# Reshaping a minibinder against the transcriptional regulator TrmB

A protein surface that combines an exposed strand, nonpolar side chains and scattered charges poses three chemical problems at once. Backbone groups need hydrogen-bond partners, nonpolar groups need a complementary shape, and charges need compensation if they lose their water. Here a 65-residue minibinder meets such a surface on TrmB, a transcriptional regulator from Pseudomonadota.

Target sequence: MDHIDRNLLVALHQNAKTTVKALSERVGLSQPSCAERIKRLVERGVIEKFSIQLSPKAVGFPISAIVRVRPFPGEVARVEQVIRDIGEIVQCDKVTGEDAFFCRLHLRSIEELDHCLGRIAHYATTSTSIVRSMPVANRLPPLGGPAPRTSSPSTRP

Starting binder sequence: GSSSSFDAGNFSINYIGGKSEEAIREILAQIEALMRAAREGSDLTPEDVKINLKFLLLQLRRALQ

Co-folded model of the target and the binder:
Amino acid sequence: MDHIDRNLLVALHQNAKTTVKALSERVGLSQPSCAERIKRLVERGVIEKFSIQLSPKAVGFPISAIVRVRPFPGEVARVEQVIRDIGEIVQCDKVTGEDAFFCRLHLRSIEELDHCLGRIAHYATTSTSIVRSMPVANRLPPLGGPAPRTSSPSTRP
Amino acid sequence: GSSSSFDAGNFSINYIGGKSEEAIREILAQIEALMRAAREGSDLTPEDVKINLKFLLLQLRRALQ
């Protein structure tokens, strides 16, 4: 993946509806060449899908929570199955350590949170943090690292 | 700031599904920890306190039934 591919990924992440014409102008390629690069990024699985990002609040889910789940001994597989069945869990990472799962929930109400946790509580203890704000939203990792400087004498510590 | 203000970790809420005296005590202890965090200069807003308290009060109501 070269610098052109990285620039295309950044532009598409900012606005996936950006036209091939606009993208080709930004990276200095012909439109066919630009379209071919994007096609190959999809084929190689670098771009997994094109989708939308919703505001949970705007669609009726004003409460978000992070739930740490610690399965009882022998219950990890059961807890994972229960987590898969709870639609309000929109992301879950299985992690190392004593809390095996970290879940993100979007909920219509605190009553809904209570209901979801009751389903997990048969097989695990849980610790819940209500989300206050999201200082960093979903964004790309630094694909090329720090941007190269056009002229940088920087030897300063 | 002091490291004792790490009570934000106690601010995470453990779900208590039982109705035993011990369950009730644990729920009440969490309510007390929330109120202590609110008084002791945490950056919690009134809305932060309210939503966490509502979650705990639901658990308490269930435990008392």
């Amino acid at each position: 993946m070269d610098h052109i591919d990285r620039n295309l990924l950044v532009a598409l992440h900012q606005n996936a509806k950006t036209t091939v014409k606009a993208l080709s102008e930004r990276v200095g390629l012909s439109q066919p060449s630009c379209a071919e690069r994007i096609k190959r990024l999809v084929e190689r699985g670098v771009i997994e899908k094109f989708s939308i990002q919703l505001s949970p609040k705007a669609v009726g889910f004003p409460i978000s929570a992070i739930v740490r789940v610690r399965p009882f001994p022998g219950e990890v597989a059961r807890v994972e199955q229960v987590i898969r069945d709870i639609g309000e869990i929109v992301q879950c990472d299985k992690v190392t350590g004593e809390d095996a799962f970290f879940c993100r929930l979007h909920l219509r109400s605190i009553e809904e949170l209570d209901h979801c946790l009751g389903r997990i509580a048969h097989y695990a203890t849980t610790s819940t943090s209500i989300v206050r704000s999201m200082p960093v939203a979903n964004r790309l990792p630094p694909l090329g690292g720090p941007a190269p400087r056009t002229s940088s004498p920087s030897t300063r510590p | 700031g002091s490291s004792s203000s790490f009570d934000a970790g106690n601010f995470s809420i453990n779900y208590i599904g039982g109705k035993s005296e011990e369950a009730i005590r644990e729920i009440l202890a969490q309510i007390e920890a929330l109120m202590r965090a609110a008084r002791e200069g945490s950056d919690l807003t009134p809305e932060d306190v309210k939503i966490n308290l509502k979650f705990l009060l639901l658990q308490l109501r269930r435990a008392l039934q």

All structures and outcomes here come from computational prediction, with nothing measured in the laboratory.

In the starting model, binder loop residues Ile13 and Tyr15 pair their backbones with target Thr128 and Thr126. The binder's third helix lays Ile51, Phe55 and Leu58 over the nonpolar patch around target Ile110. Salt bridges join binder Asp43 and Asp48 to target Arg132, binder Lys54 to target Glu111, and binder Arg62 to target Asp114. Each step makes replacements in the current lead, the best binder so far, and is judged against it.

## Step 1: p.Asn14Phe and p.Phe55Asn

Together, p.Asn14Phe and p.Phe55Asn push predicted binding downward. Binder Asn14 only grazes the target, whereas Phe55 rests against target Ile110, Leu113, Leu117 and Thr128. The variant cannot be placed reliably. A small amide plausibly covers this patch poorly, although the two effects cannot be separated. The starting design remains the current lead.

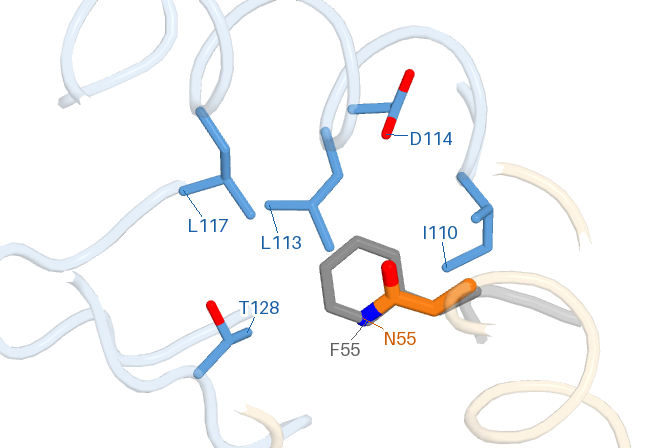
Binder p.Phe55Asn near target Ile110, Leu113, Asp114, Leu117 and Thr128, with the old side chain gray, the new one orange and target residues blue. The close-ups each come from a single predicted structure, whose polar contacts are dashed; the text counts only contacts that most of the models share.

## Step 2: p.Ile13Val, p.Ile51Leu and p.Phe55His

The change is p.Ile13Val with p.Ile51Leu and p.Phe55His; the predicted verdict is stabilizing for binding. Binder Val13 keeps the backbone bond to target Thr128, Leu51 loses target Ile63, and His55 packs against target Leu113 alone. Elsewhere, binder Asn14 gains a hydrogen bond to target Ser127, and Leu58 takes over from Tyr15 in packing against target Asp114. With less packing at the replaced positions, the contacts do not readily explain the gain. All three replacements are carried forward.

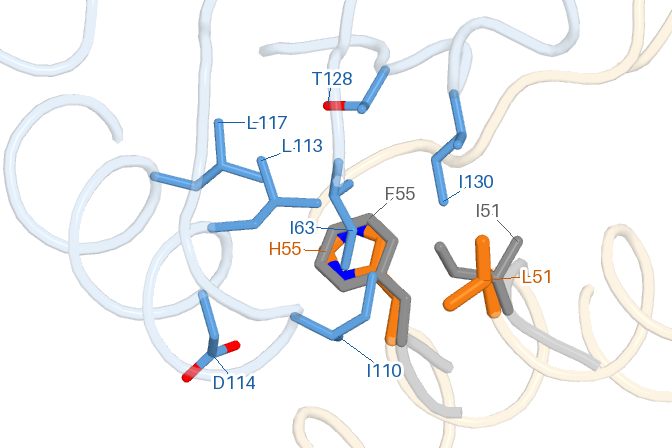
Binder p.Phe55His and p.Ile51Leu among target Ile63, Ile110, Leu113, Leu117 and Ile130.

## Step 3: p.Phe11Leu, p.Tyr15Asn and p.Gln59Asn

Applying p.Phe11Leu, p.Tyr15Asn and p.Gln59Asn yields a much looser predicted binder. Binder Phe11 and Gln59 make little contact, but Tyr15 lies across target Leu117, Gly118 and Ala121. No dependable pose emerges, possibly because asparagine cannot span that helical surface. The current lead stands.

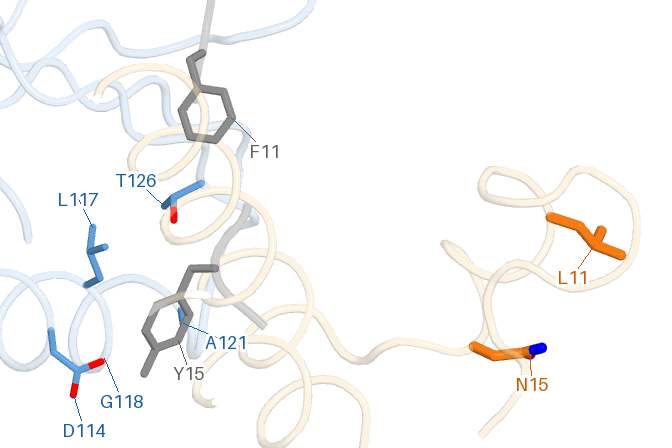
Binder p.Tyr15Asn and p.Phe11Leu, laid onto the earlier pose, with target Leu117, Gly118, Ala121 and Thr126.

## Step 4: p.Val13Leu and p.Lys54Tyr

In combination, p.Val13Leu and p.Lys54Tyr push predicted binding sharply downward, and neither is kept. The new contacts are too uncertain to read. Tyrosine lacks the charge that pairs binder Lys54 with target Glu111, and leucine favors extended backbone less than valine does, so either could contribute.

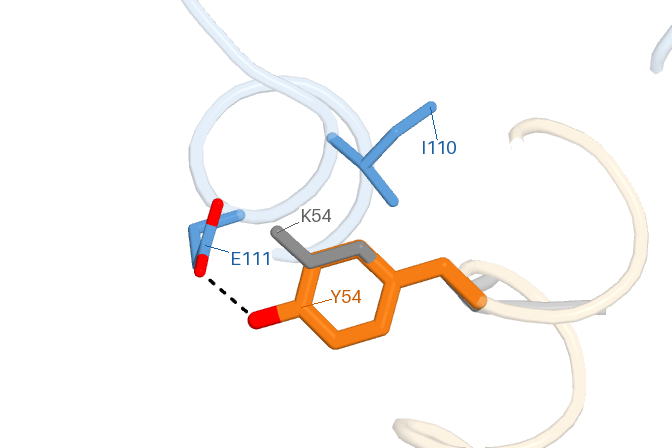
Binder p.Lys54Tyr beside target Ile110 and Glu111.

## Step 5: p.Phe11Val, p.Leu44Tyr and p.Arg62Lys

For p.Phe11Val, p.Leu44Tyr and p.Arg62Lys, the computed verdict is strongly destabilizing for binding. Binder Phe11 and Leu44 are marginal contacts, while Arg62 pairs with target Asp114. Lysine preserves that positive charge, yet the variant finds no convincing placement. The cause is unresolved, and the set is dropped.

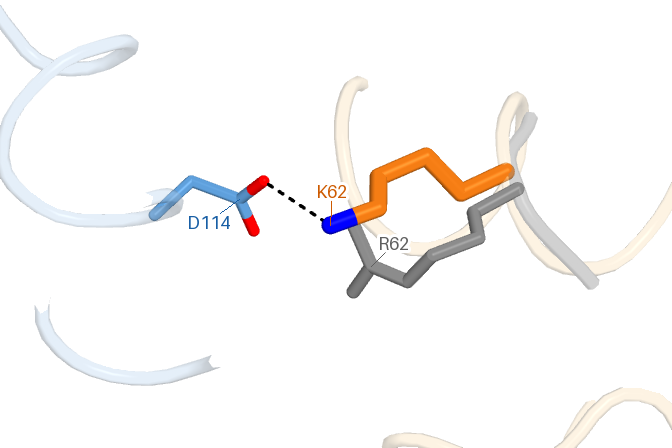
Binder p.Arg62Lys beside target Asp114.

## Step 6: p.Gly17Ala, p.Asn52Tyr and p.His55Leu

Introducing p.Gly17Ala, p.Asn52Tyr and p.His55Leu yields a tighter predicted binder. Where binder His55 meets only target Leu113, Leu55 also reaches Ile110, Asp114 and Leu117. Binder Tyr52 turns a glancing contact into packing against target Ser129 and Ile130, with a hydrogen bond to the Ile130 backbone. Binder Ala17 just brushes target Ala121, and Phe11 gains a backbone hydrogen bond to target Ser129.

Fuller coverage of nonpolar surface is a reasonable explanation, though no single replacement can take the credit. All three enter the current lead.

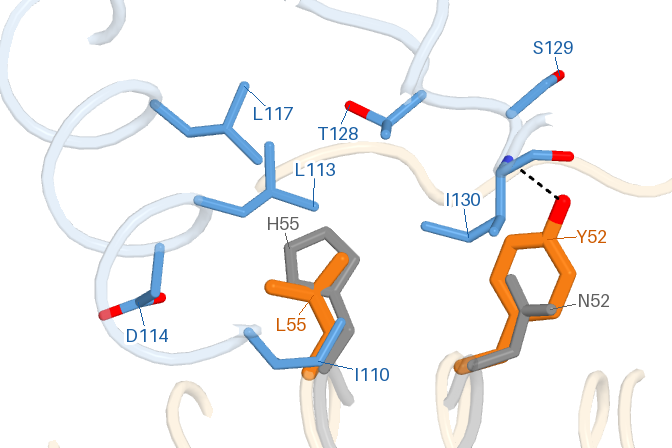
Binder p.His55Leu and p.Asn52Tyr with target Ile110, Leu113, Asp114, Leu117, Ser129 and Ile130.

## Step 7: p.Phe11Met, p.Tyr15Lys and p.Asp48Thr

Jointly, p.Phe11Met, p.Tyr15Lys and p.Asp48Thr drive predicted binding far downward. The binder shifts, and its Lys15 retains neither the tyrosine's packing nor its backbone pairing. Binder Met11 loses the bond to target Ser129, and Thr48 loses the salt bridge to target Arg132. Several attachments appear to fail together, so the current lead stays.

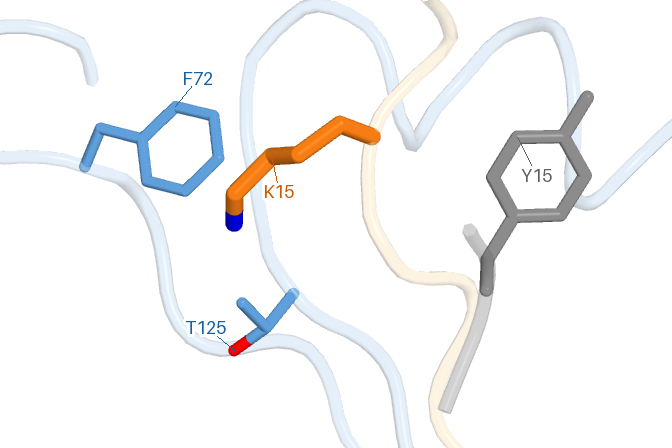
Binder p.Tyr15Lys, with the old binder laid onto the new pose, near target Phe72 and Thr125.

## Step 8: p.Phe11Asn and p.Tyr15Asn

The change is p.Phe11Asn with p.Tyr15Asn; the predicted verdict is strongly destabilizing for binding. Two rings become small amides in the binder loop that bonds to target Ser129 and Thr126, and no trustworthy complex results. As in step 3, lost Tyr15 packing is a plausible cause. Neither replacement is retained.

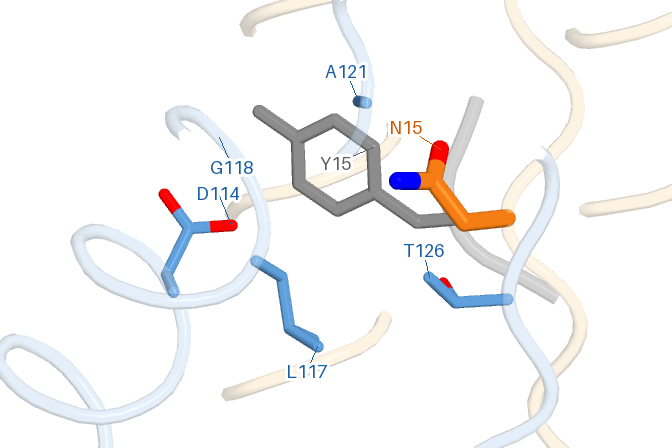
Binder p.Tyr15Asn near target Asp114, Leu117, Gly118, Ala121 and Thr126.

## Step 9: p.Asp43Ala, p.Leu58Gln and p.Arg62His

Applied to the current lead, p.Asp43Ala, p.Leu58Gln and p.Arg62His yield a looser predicted binder. Binder Ala43 and His62 still hydrogen-bond to target Arg132 and Asp114, respectively, but both salt bridges disappear. Binder Gln58 also gives up packing against target Ile110 and Glu111. Both kinds of loss may matter, and the variant is set aside.

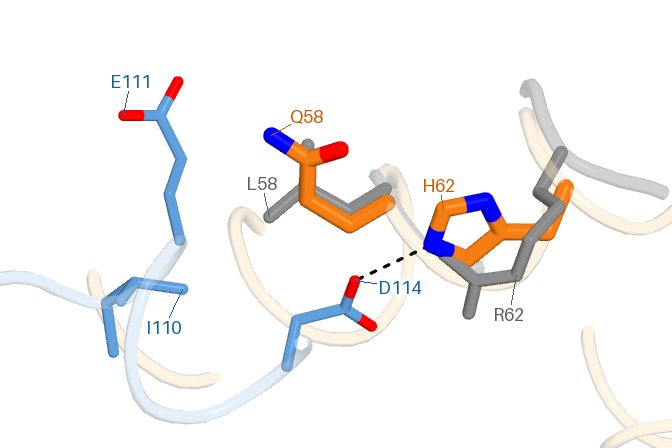
Binder p.Leu58Gln and p.Arg62His with target Ile110, Glu111 and Asp114.

## Step 10: p.Tyr15Phe, p.Ala17Val and p.Leu55Arg

Together, p.Tyr15Phe, p.Ala17Val and p.Leu55Arg send predicted binding steeply downward, leaving no reliable pose. Arginine at binder position 55 would bring a charge among target Ile110, Leu113 and Leu117, where shedding water is costly. That possibility prevents any conclusion about the hydroxyl of binder Tyr15. The current lead is unchanged.

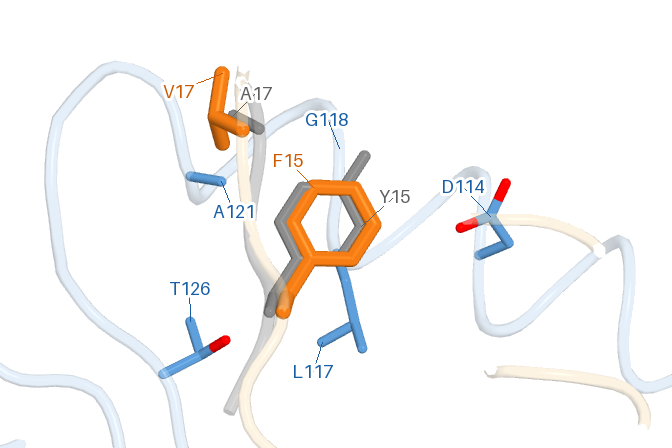
Binder p.Tyr15Phe and p.Ala17Val near target Leu117, Gly118, Ala121 and Thr126.

## Step 11: p.Phe11Thr, p.Val13His and p.Asp48Glu

For p.Phe11Thr, p.Val13His and p.Asp48Glu, the modelled verdict is strongly destabilizing for binding. Binder His13 retains backbone pairing with target Thr128, and Glu48 keeps the salt bridge to target Arg132 while adding packing. Target Ser129 loses its bond to binder position 11 and its packing with binder Tyr52. These modest losses scarcely explain so large a decline. Nothing is carried forward.

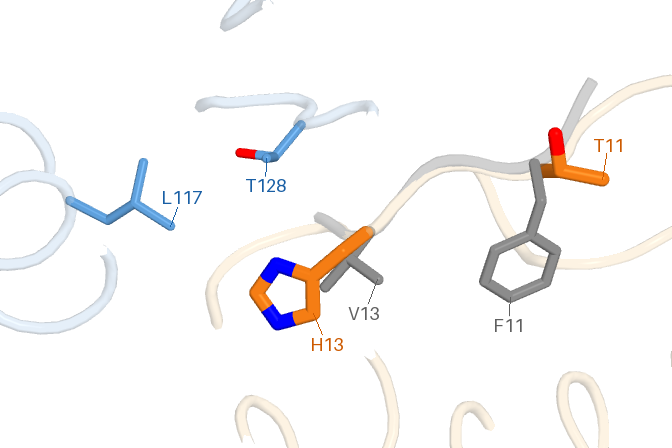
Binder p.Val13His and p.Phe11Thr with target Leu117 and Thr128.

## Step 12: p.Phe11Met, p.Tyr52His and p.Arg62Asn

Making p.Phe11Met, p.Tyr52His and p.Arg62Asn yields a far looser predicted binder. Binder His52 still touches target Ile130 but no longer bonds to its backbone, perhaps for lack of reach. Binder Met11 loses the bond to target Ser129, and Asn62 offers target Asp114 only a neutral hydrogen bond. The current lead stands.

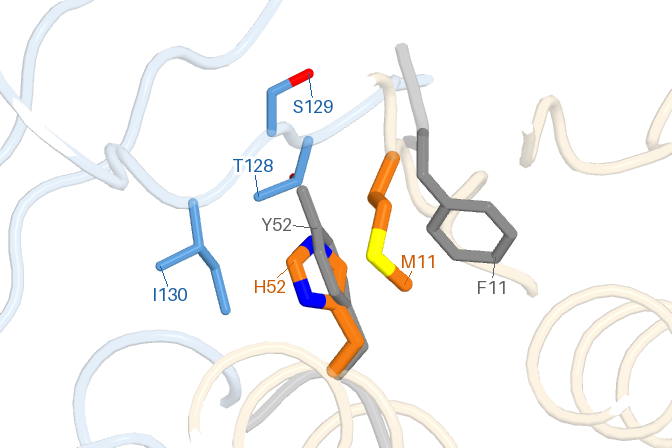
Binder p.Tyr52His and p.Phe11Met along target Thr128, Ser129 and Ile130.

## Step 13: p.Asp43Ser and p.Arg62Met

As a pair, p.Asp43Ser and p.Arg62Met push predicted binding sharply downward. Binder Ser43 keeps only the backbone bond to target Arg132, Met62 makes no lasting contact, and Phe11 loses its bond to target Ser129. Depriving target Asp114 of its positive partner may account for part of the cost. Both are discarded.

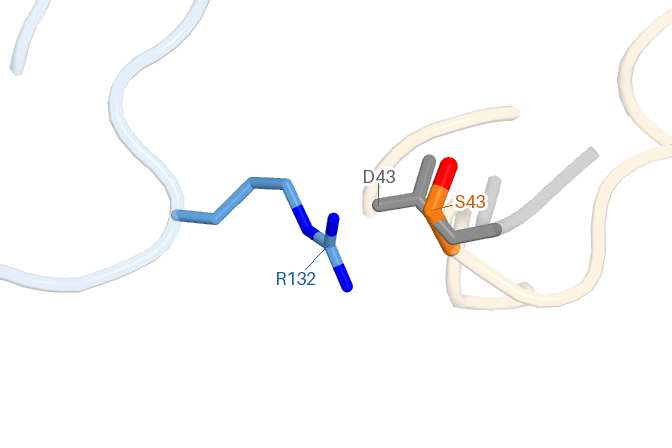
Binder p.Asp43Ser beside target Arg132.

## Step 14: p.Ser12Lys, p.Tyr15Asp and p.Leu51Val

The change is p.Ser12Lys with p.Tyr15Asp and p.Leu51Val; the predicted verdict is strongly destabilizing for binding. In the current lead, Ser12 bonds to target Ser127 and Leu51 meets target Ile110. The variant has no credible placement and is dropped. A carboxylate facing target Leu117 and Ala121 is one likely mismatch.

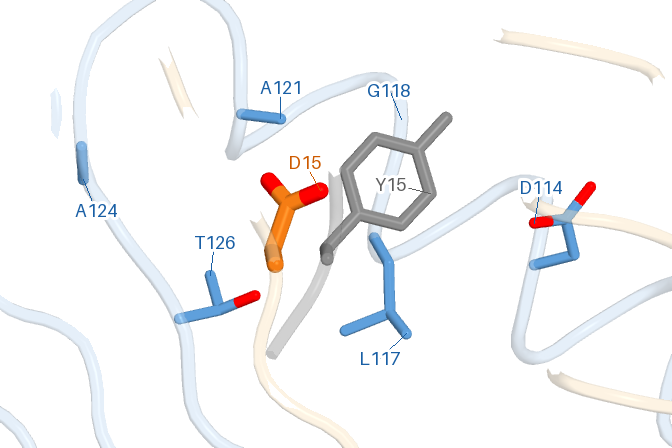
Binder p.Tyr15Asp near target Asp114, Leu117, Gly118, Ala121, Ala124 and Thr126.

## Step 15: p.Ser12Asp, p.Ala17Ile and p.Leu55His

Applying p.Ser12Asp, p.Ala17Ile and p.Leu55His yields a much looser predicted binder, with no dependable pose. Histidine may surrender the broad packing of binder Leu55, but it is tolerated in step 2. The new charge near target Ser127 or added bulk near target Ala121 may therefore contribute. The current lead stays.

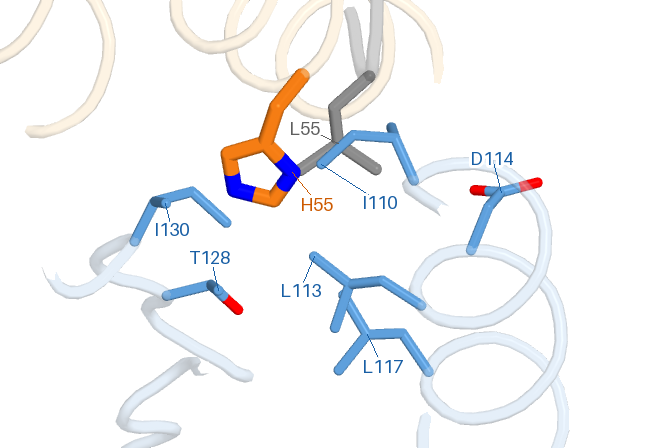
Binder p.Leu55His among target Ile110, Leu113, Asp114, Leu117, Thr128 and Ile130.

## Step 16: p.Asp43Thr and p.Asp48Ile

Together, p.Asp43Thr and p.Asp48Ile push predicted binding upward. Both salt bridges to target Arg132 give way to packing, while binder position 43 keeps its backbone hydrogen bond. Binder Leu51 regains target Ile63, although Phe11 and Tyr52 lose their contacts with target Ser129.

Arginine has a hydrocarbon stem as well as a charged tip, and covering it may be worth more here than ion pairs that compete with water. Both replacements join the current lead.

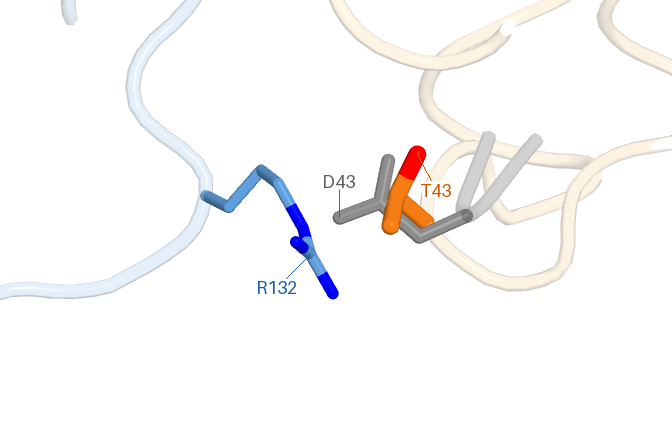
Binder p.Asp43Thr beside target Arg132.

## Step 17: p.Val13Asn and p.Tyr15Gln

For p.Val13Asn and p.Tyr15Gln, the computed verdict is strongly destabilizing for binding. Both backbone bonds to the target strand survive, but binder Gln15 packs only against target Ala121, abandoning Leu117 and Gly118. This suggests that strand pairing needs side-chain support. Neither replacement is kept.

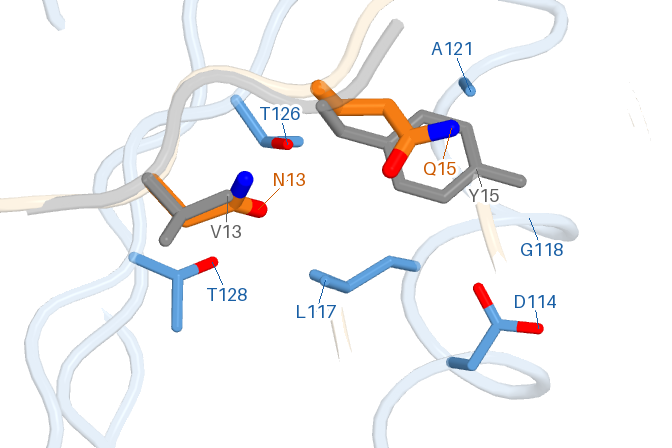
Binder p.Tyr15Gln and p.Val13Asn with target Leu117, Gly118, Ala121, Thr126 and Thr128.

## Step 18: p.Asn14Leu, p.Ser42Tyr and p.Gln59Arg

Introducing p.Asn14Leu, p.Ser42Tyr and p.Gln59Arg yields a far looser predicted binder. Binder Leu14 cannot reproduce the asparagine's hydrogen bond to target Ser127, and Tyr42 and Arg59 add no firm contact. Binder Ile16 gains packing with target Thr125, but Ile48 leaves target Arg132. The losses apparently dominate, and the variant is set aside.

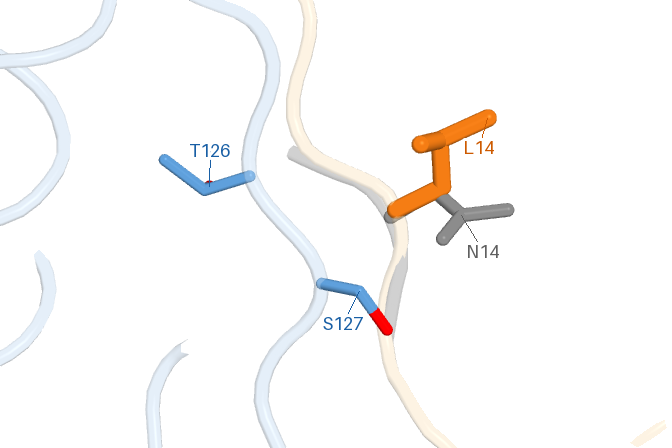
Binder p.Asn14Leu beside target Thr126 and Ser127.

## The resulting design

The best design overall comes from step 16. Relative to the start, it carries p.Ile13Val, p.Gly17Ala, p.Asp43Thr, p.Asp48Ile, p.Ile51Leu, p.Asn52Tyr and p.Phe55Leu. Its interface is confidently modelled, and its predicted binding is far better.

Final binder sequence: GSSSSFDAGNFSVNYIAGKSEEAIREILAQIEALMRAAREGSTLTPEIVKLYLKLLLLQLRRALQ

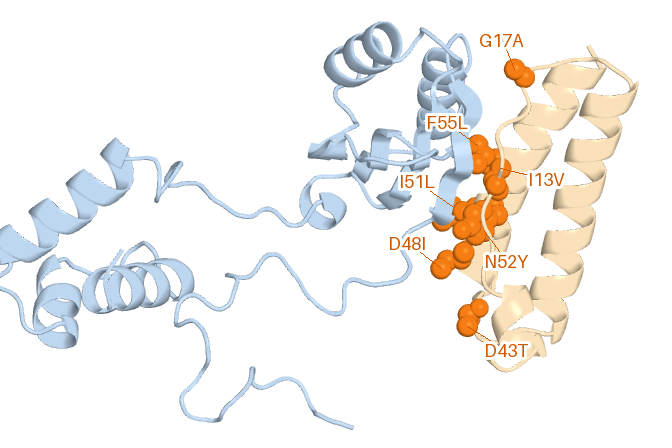
The whole final complex, with the target pale blue, the binder pale orange and side chains that differ from the start as orange spheres.

## What this target wants from a binder

Because replacements always come in groups, preferences at single positions remain inferences. Along target Thr126 to Thr128, the predictions favor backbone pairing through binder Val13 and Tyr15, with small polar residues at binder positions 12 and 14 bonding to target Ser127. They also favor keeping the tyrosine ring over target Leu117, Gly118 and Ala121.

On the binder's third helix, the predictions favor leucines at 51, 55 and 58 around target Ile110, Lys54 alongside, Tyr52 reaching the target Ile130 backbone, and Arg62 opposite target Asp114. Around target Arg132, packing by binder Thr43 and Ile48 is preferred to two aspartates.

The combinations they disfavor put charged or small polar residues at binder position 15, arginine or asparagine at 55, or a substitute for Arg62. Every variant that replaces binder Phe11 also fares much worse, so sparse contact with the target is no assurance that a position is free to change.